Nanobody mutants against DNA repair protein RecO

The target is RecO from Alphaproteobacteria: MPEWVADAVIISAKPHGEGSAVVIVLTAENGRHAGLVRGGSSSKMRGILQPGNRVRVSWRARLIDQLGQMQIELINAIPALMLDDALRLAGIASACALLDGTLPEREAQHALYDGTNALFDLMCLDDPDHRWIEGYIRWELGLLNAAGYQLDLTRCAASGAREKLAYVSPKSGCAIALDQAGEYVQRMLTLPVFLGGITNVASDHVSGLNLTGHFLEKRVFAAHNQDLPIQRRRLADMVLSRYNQSAHIE

The starting nanobody, numbered sequentially along its chain, is: AVQLQASGGGFVQPGGSLRLSCAASGFDFVMYDMGWFRQAPGKEREFVSAIALINGSTYYADSVKGRFTISRDNSKNTVYLQMNSLRAEDTATYYCAAIFWVYVRLVRQENYKYWGQGTQVTVSS

Here is the predicted structure of the unmutated complex.
Amino acid sequence: MPEWVADAVIISAKPHGEGSAVVIVLTAENGRHAGLVRGGSSSKMRGILQPGNRVRVSWRARLIDQLGQMQIELINAIPALMLDDALRLAGIASACALLDGTLPEREAQHALYDGTNALFDLMCLDDPDHRWIEGYIRWELGLLNAAGYQLDLTRCAASGAREKLAYVSPKSGCAIALDQAGEYVQRMLTLPVFLGGITNVASDHVSGLNLTGHFLEKRVFAAHNQDLPIQRRRLADMVLSRYNQSAHIE
Amino acid sequence: AVQLQASGGGFVQPGGSLRLSCAASGFDFVMYDMGWFRQAPGKEREFVSAIALINGSTYYADSVKGRFTISRDNSKNTVYLQMNSLRAEDTATYYCAAIFWVYVRLVRQENYKYWGQGTQVTVSS
Repeated sequence: MPEWVADAVIISAKPHGEGSAVVIVLTAENGRHAGLVRGGSSSKMRGILQPGNRVRVSWRARLIDQLGQMQIELINAIPALMLDDALRLAGIASACALLDGTLPEREAQHALYDGTNALFDLMCLDDPDHRWIEGYIRWELGLLNAAGYQLDLTRCAASGAREKLAYVSPKSGCAIALDQAGEYVQRMLTLPVFLGGITNVASDHVSGLNLTGHFLEKRVFAAHNQDLPIQRRRLADMVLSRYNQSAHIE
Repeated sequence: AVQLQASGGGFVQPGGSLRLSCAASGFDFVMYDMGWFRQAPGKEREFVSAIALINGSTYYADSVKGRFTISRDNSKNTVYLQMNSLRAEDTATYYCAAIFWVYVRLVRQENYKYWGQGTQVTVSS
């Protein structure tokens, strides 16, 4: 009888049948893995099964390729630590939706599992300047790398220069030096300063989400005829709205 | 098994140079930022230098800035520390360490997940 026990992150939970839920978790050894949780629709279990929670999972099935059953025990209720912080909650929801939409089933994901837990730990810290958003953007670069779409931000694709990098080509994902963009400036993505850029024409958080969002949409989700998850678009909209408030009024 | 194998330490006279290497295996090297720390006898372990995955940005403790250079070679899963103009106070065991790329503060040793066994550097006349 195939079975495993592991720590995991809940990335999705949906009601199924009478009183059950189909839960998707991320684990290091077993990757993105679904299972049935009996009683998973109850009010008690819905709190435990919230996406972003860290849990311990016992999974078993009669045959390896079946859905199987999960018994789930809460380790940390991560979203509960930030219930009055809509932006951080949007970040957790976005990360979970991206993991669910990009990862193959049941393939080991050690680095991404550890990176996701590190991101959520960072988001739990006292952080009045929202520096966790830089960590989130780096996490999305890691997700792109895991999906086979690593960007090259170390040197200009046109000149080979390693300094004065200002843009990223939306086609190639390579950095472009300030003096090499010429007539193409309007078509380029901005390279945020925290990723090695020099141009401060917009908020670094907005520019970073535009950068990673472009490649997630065009390279990862478009390959499956899908749009970016609404949770990811909502996160980007909230960050943009926050920047616009800071730039114009306060 | 995860391994960070530090090498290149030894005895050197003040003003001399050493190059440390740290070969990594057992984890996805390109998903981590890398750092060097050191610990002298009777002292707490302290940050020396770090290098970021994404853009190759480098960070240095004030005590080594201008004298030490960190670099990495992703194709060889190796990070390097070139140490020039060595001083007696640089005598320590040097450790390489790996931190997940999502962390913002690379100086915080408590956030590093994997640690090497260290290599001894002794600067004495």

All structures and binding changes here are computational predictions, not measurements.

1. Will the target be bound less tightly after N55Y? Yes, less tightly, by prediction. In the binder's CDR2, N55 rests against target L195 and hydrogen-bonds to its backbone. The mutant cannot be placed reliably, perhaps because tyrosine is too long to keep that bond. The start remains the working design.

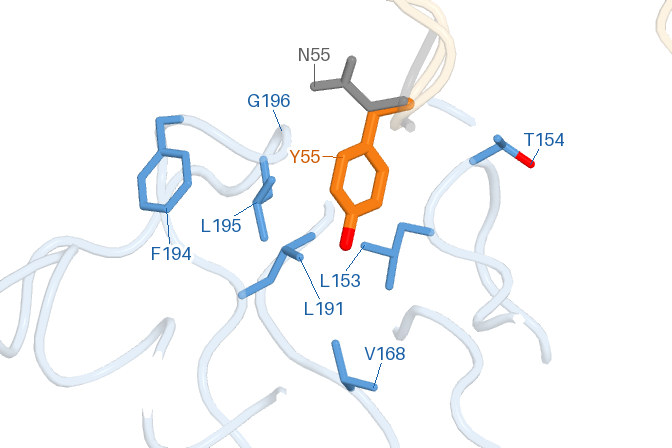
N55Y is overlaid on the earlier pose near target L153, T154 and L195, with the old side chain gray, the new one orange and target residues blue. The close-ups each come from a single predicted structure, whose polar contacts are dashed; the description keeps to bonds found in a majority of the models.

2. What happens to binding in the L53Q mutant? It is predicted to rise sharply. The CDR2 leucine has no stable partner, while glutamine just brushes target Q150. An amide may suit this polar loop residue, though so light a contact hardly explains the gain. L53Q joins the working design.

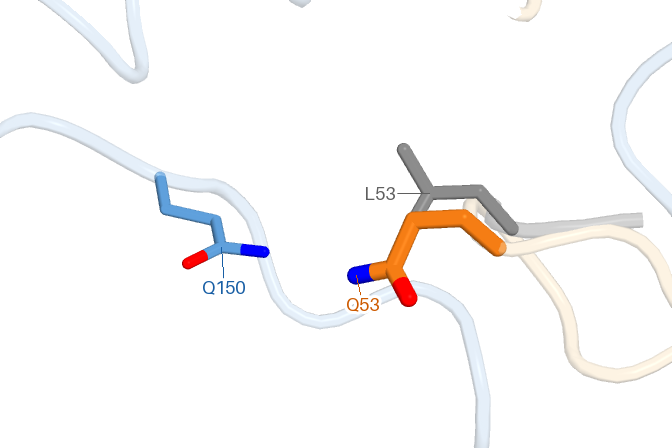
L53Q is shown beside target Q150.

3. Should I expect V102Y to leave binding intact, or change it? Expect a large change for the worse. In CDR3, V102 sits against target A118 and W139. The mutant finds no convincing pose, suggesting that this helical surface has room for a compact hydrophobic group but not a ring. Valine stays.

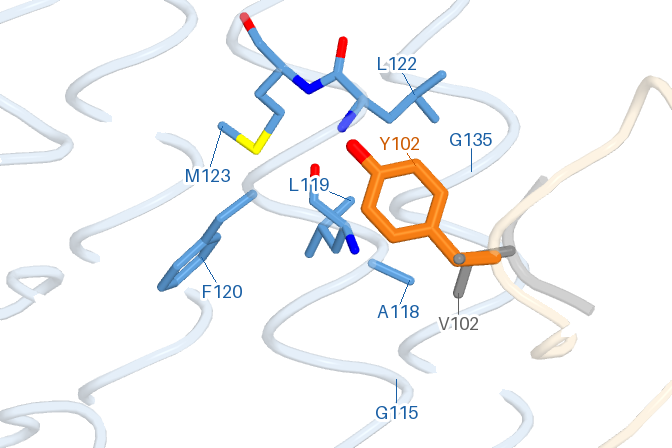
V102Y is overlaid on the earlier pose near target A118, L119 and L122.

4. Will the target be bound less tightly after Y32F/Y103F? Yes, far less tightly in the model. Y32 in CDR1 grazes target A111 and D114, whereas F32 holds no lasting contact. In CDR3, either ring at 103 lies against target A118. Each edit removes a hydroxyl, but their costs cannot be separated here. Neither is kept.

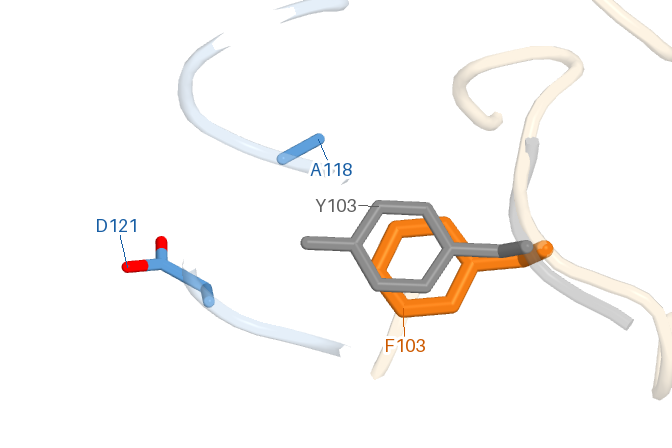
Y103F is shown with target A118 and D121.

5. What happens to binding with D28T/F100R? Predicted binding falls steeply. D28 in CDR1 lightly touches target A111, and F100 in CDR3 covers target G115. The mutant has no dependable pose. Arginine's charge may be unwelcome against this helix, but losing the aspartate could also matter. Both edits are dropped.

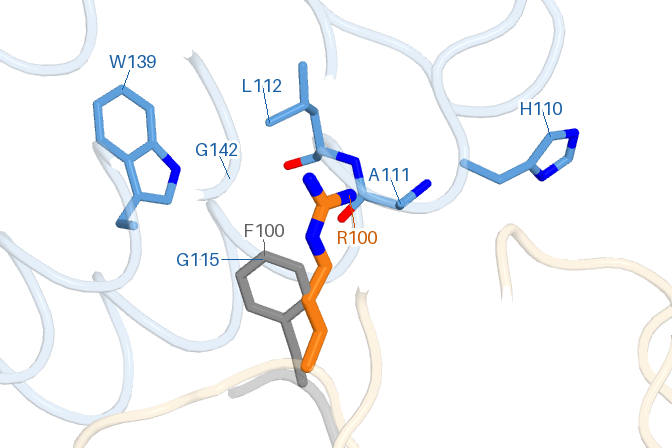
F100R is overlaid on the earlier pose near target A111, G115 and W139.

6. Should I expect W101A/Y103F to preserve binding, or change it? Expect a change for the worse. W101 in CDR3 presses against target R138 and G142 and hydrogen-bonds to the R138 backbone, while alanine scarcely reaches R138. Binder F103 still meets target A118, and binder F100 gains target A111. Losing the large indole is a plausible cause, though it is not isolated. The working design stands.

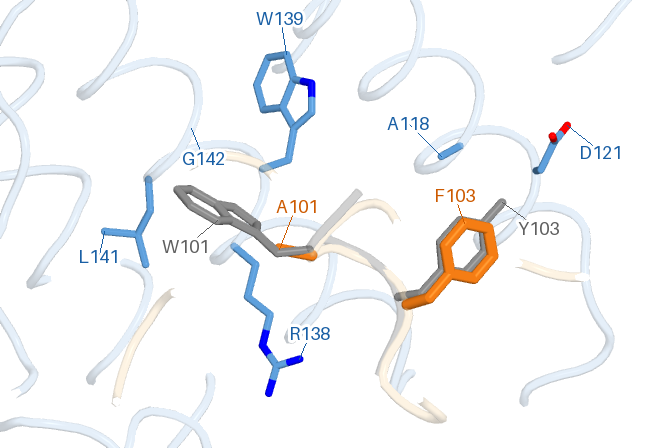
W101A/Y103F is shown with target A118, R138 and G142.

7. Will the target be held less tightly after N55D? Yes, the predicted hold is weaker. Aspartate loses the hydrogen bond to the target's L195 backbone and only skims L195 and G196. Its side chain cannot donate a hydrogen bond as asparagine's can, so the two edits at 55 suggest a need for a short donor. Binder F100 gains target A111 and binder R105 no longer crowds the like-charged target R131, but these do not compensate. N55 stays.

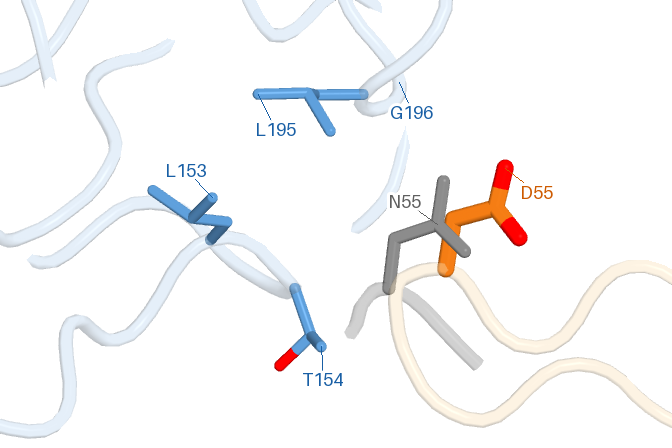
N55D is shown near target L153, L195 and G196.

8. What happens to binding in the Y114I mutant? It is expected to go down. The binder's Y114, in CDR3, hydrogen-bonds to the target's D114. Isoleucine has no hydroxyl to offer the carboxylate and makes no consistent contact, which probably explains the loss. Tyrosine is retained.

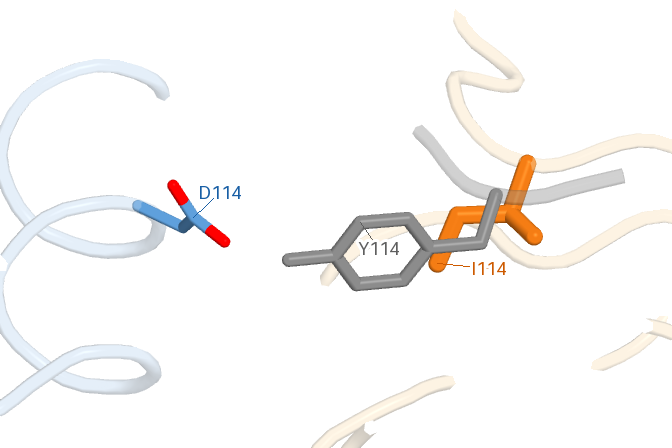
Y114I is shown beside target D114.

9. Should I expect Y103T/K113E to leave binding intact, or change it? Expect it to become much worse. Within CDR3, Y103 leans on target A118 and K113 forms a salt bridge with target D114. The mutant's placement is uncertain. Reversing the charge could repel D114, and threonine offers less packing surface, so either edit may contribute. Neither carries forward.

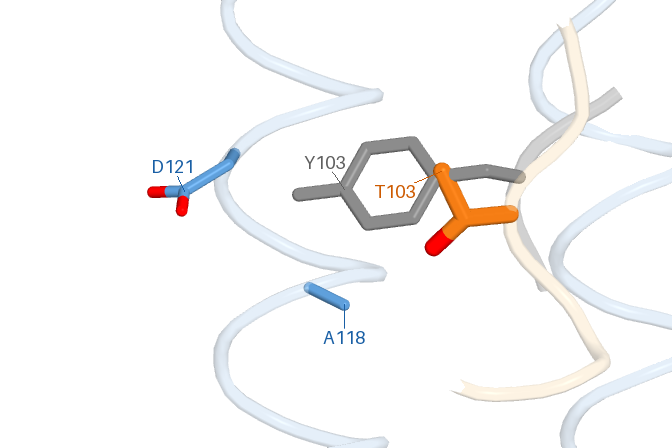
Y103T is overlaid on the earlier pose beside target A118 and D121.

10. Will the target be bound less tightly after V104D? No, more tightly, according to the model. The CDR3 valine only brushes target R131, E134 and R138. Aspartate forms a salt bridge with R131, which apparently outweighs sitting near the negative E134. Binder F100, W101 and V102 also pick up target A111, N145 and L119 respectively, although W101 loses its packing against R138. V104D enters the working design.

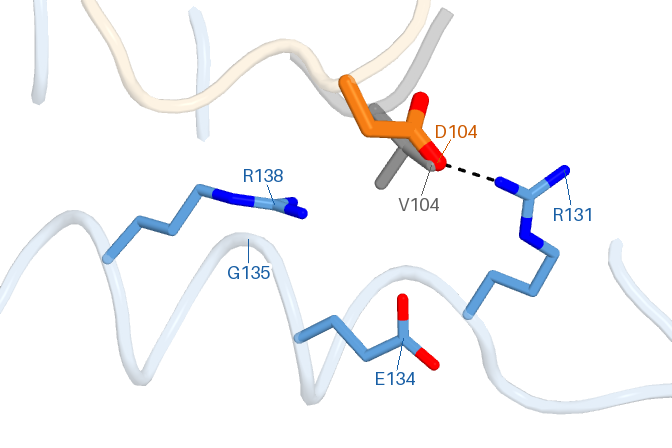
V104D is shown among target R131, E134 and R138.

11. What happens to binding with M31S? It is predicted to drop greatly. M31 in CDR1 nestles against target A111, L112, G142 and N145, and no trustworthy pose emerges with serine. A short polar side chain probably cannot span this mostly nonpolar patch. Methionine stays.

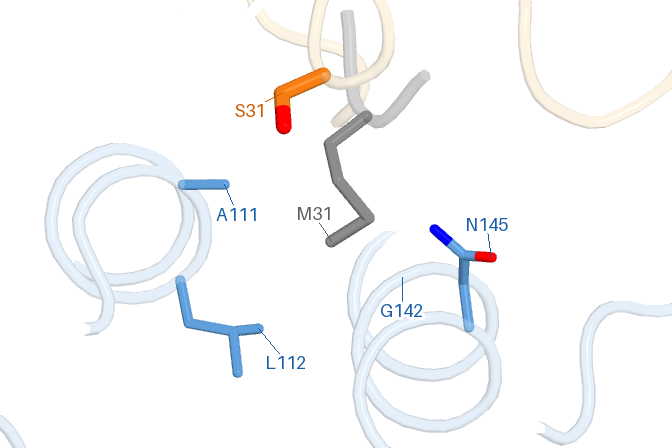
M31S is shown with target A111, L112, G142 and N145.

12. Should I expect M31D to preserve binding, or change it? Expect a steep decline. The model again cannot settle on a pose. Like serine, aspartate lacks methionine's reach and hydrophobic surface, and it may also bury a charge beside target A111 and L112. The working design keeps M31.

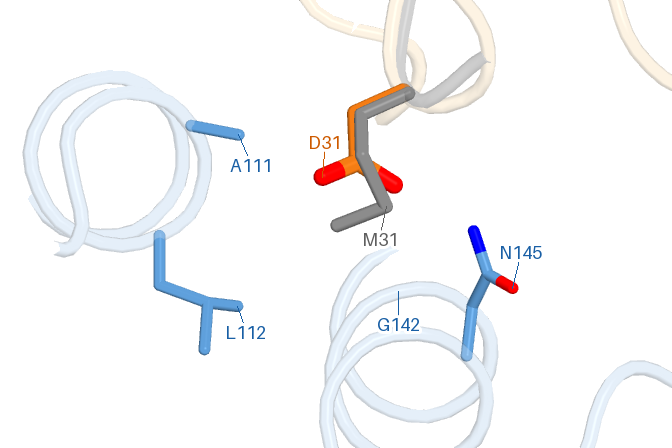
M31D is overlaid on the earlier pose near target A111, L112, G142 and N145.

13. Will the target be bound less tightly after V30N/F100P? No, tighter binding is predicted. Position 30 in CDR1 grazes target N145 either way. Proline at 100 trades phenylalanine's contacts with target A111 and G115 for D114 and A118. Binder D28 gains a hydrogen bond to the target backbone at A111, and binder Y32 does so at H110 and A111, while binder W101 loses target L141 and N145. The smaller, rigid proline may let CDR1 settle closer, but neither edit is tested alone. Both are kept.

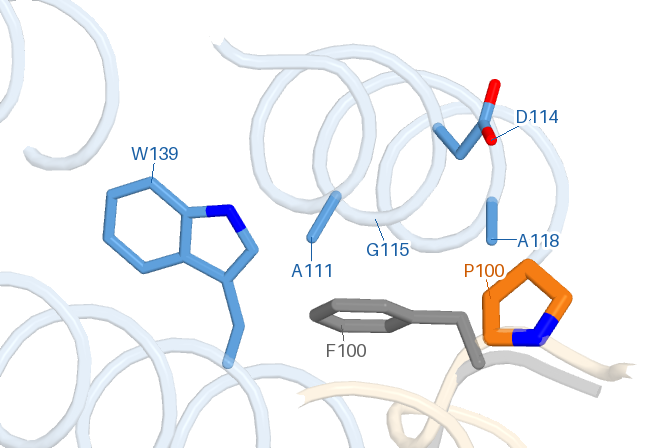
F100P is shown with target A111, D114, G115 and A118.

14. What happens to binding in the W101Y mutant? Modelled binding goes down. Tryptophan contacts target A111, L112, G115, R138, W139 and G142. Tyrosine keeps only R138 and G142 and lacks the bond to the R138 backbone, and binder D28 loses its bond to target A111. The smaller ring seems to underfill the site, so W101 stays.

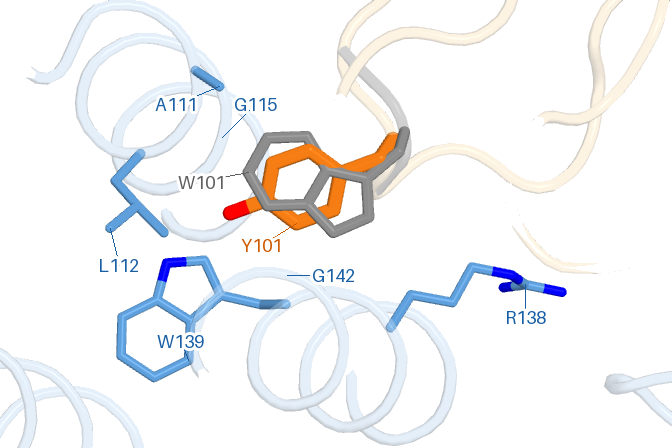
W101Y is shown among target L112, R138, W139 and G142.

15. Should I expect Y32I/W101Y to leave binding intact, or change it? Expect a change much for the worse. Isoleucine gives up Y32's packing and its hydrogen bonds to target D114 and the H110 and A111 backbone. Binder Y101 again covers less than tryptophan, despite bonding to the target's G142 backbone. Binder D28 loses its bond to target A111, and binder K113 its packing against target D114. Since W101Y alone costs less, Y32I probably adds its own penalty. Neither is kept.

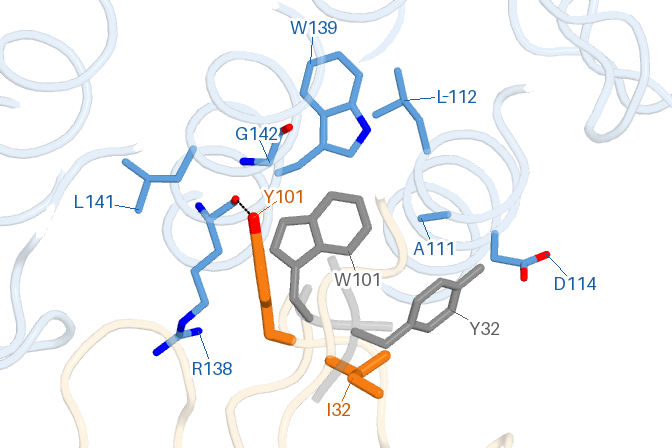
Y32I/W101Y is shown with target A111, D114, R138 and G142.

The best design of the series carries V30N/L53Q/F100P/V104D and is predicted to bind far better than the start, with a confidently modelled interface: AVQLQASGGGFVQPGGSLRLSCAASGFDFNMYDMGWFRQAPGKEREFVSAIAQINGSTYYADSVKGRFTISRDNSKNTVYLQMNSLRAEDTATYYCAAIPWVYDRLVRQENYKYWGQGTQVTVSS

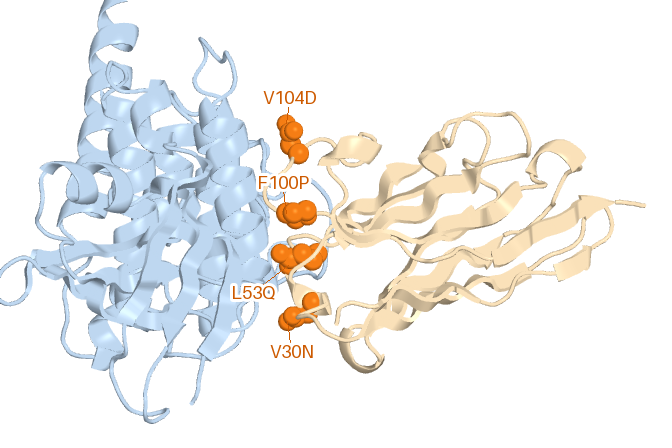
The final complex shows the target in pale blue and the binder in pale orange, with side chains that differ from the start as orange spheres.

For RecO, the predictions favor a hydrophobic core on the binder, fitted to the target's helices: a long methionine at 31, tryptophan at 101 and a compact valine at 102, with Y103 alongside. Around it, they favor binder Y32, K113 and Y114 as polar partners for target D114, hydrogen bonds from binder D28 and Y32 to the target backbone, and an aspartate at 104 facing target R131. They also prefer binder Q53, the N30 and P100 pair, and N55, which finally rests against target L153. They argue against short polar residues at 31, extra bulk at 102, smaller side chains at 101, and removing the groups that engage target D114.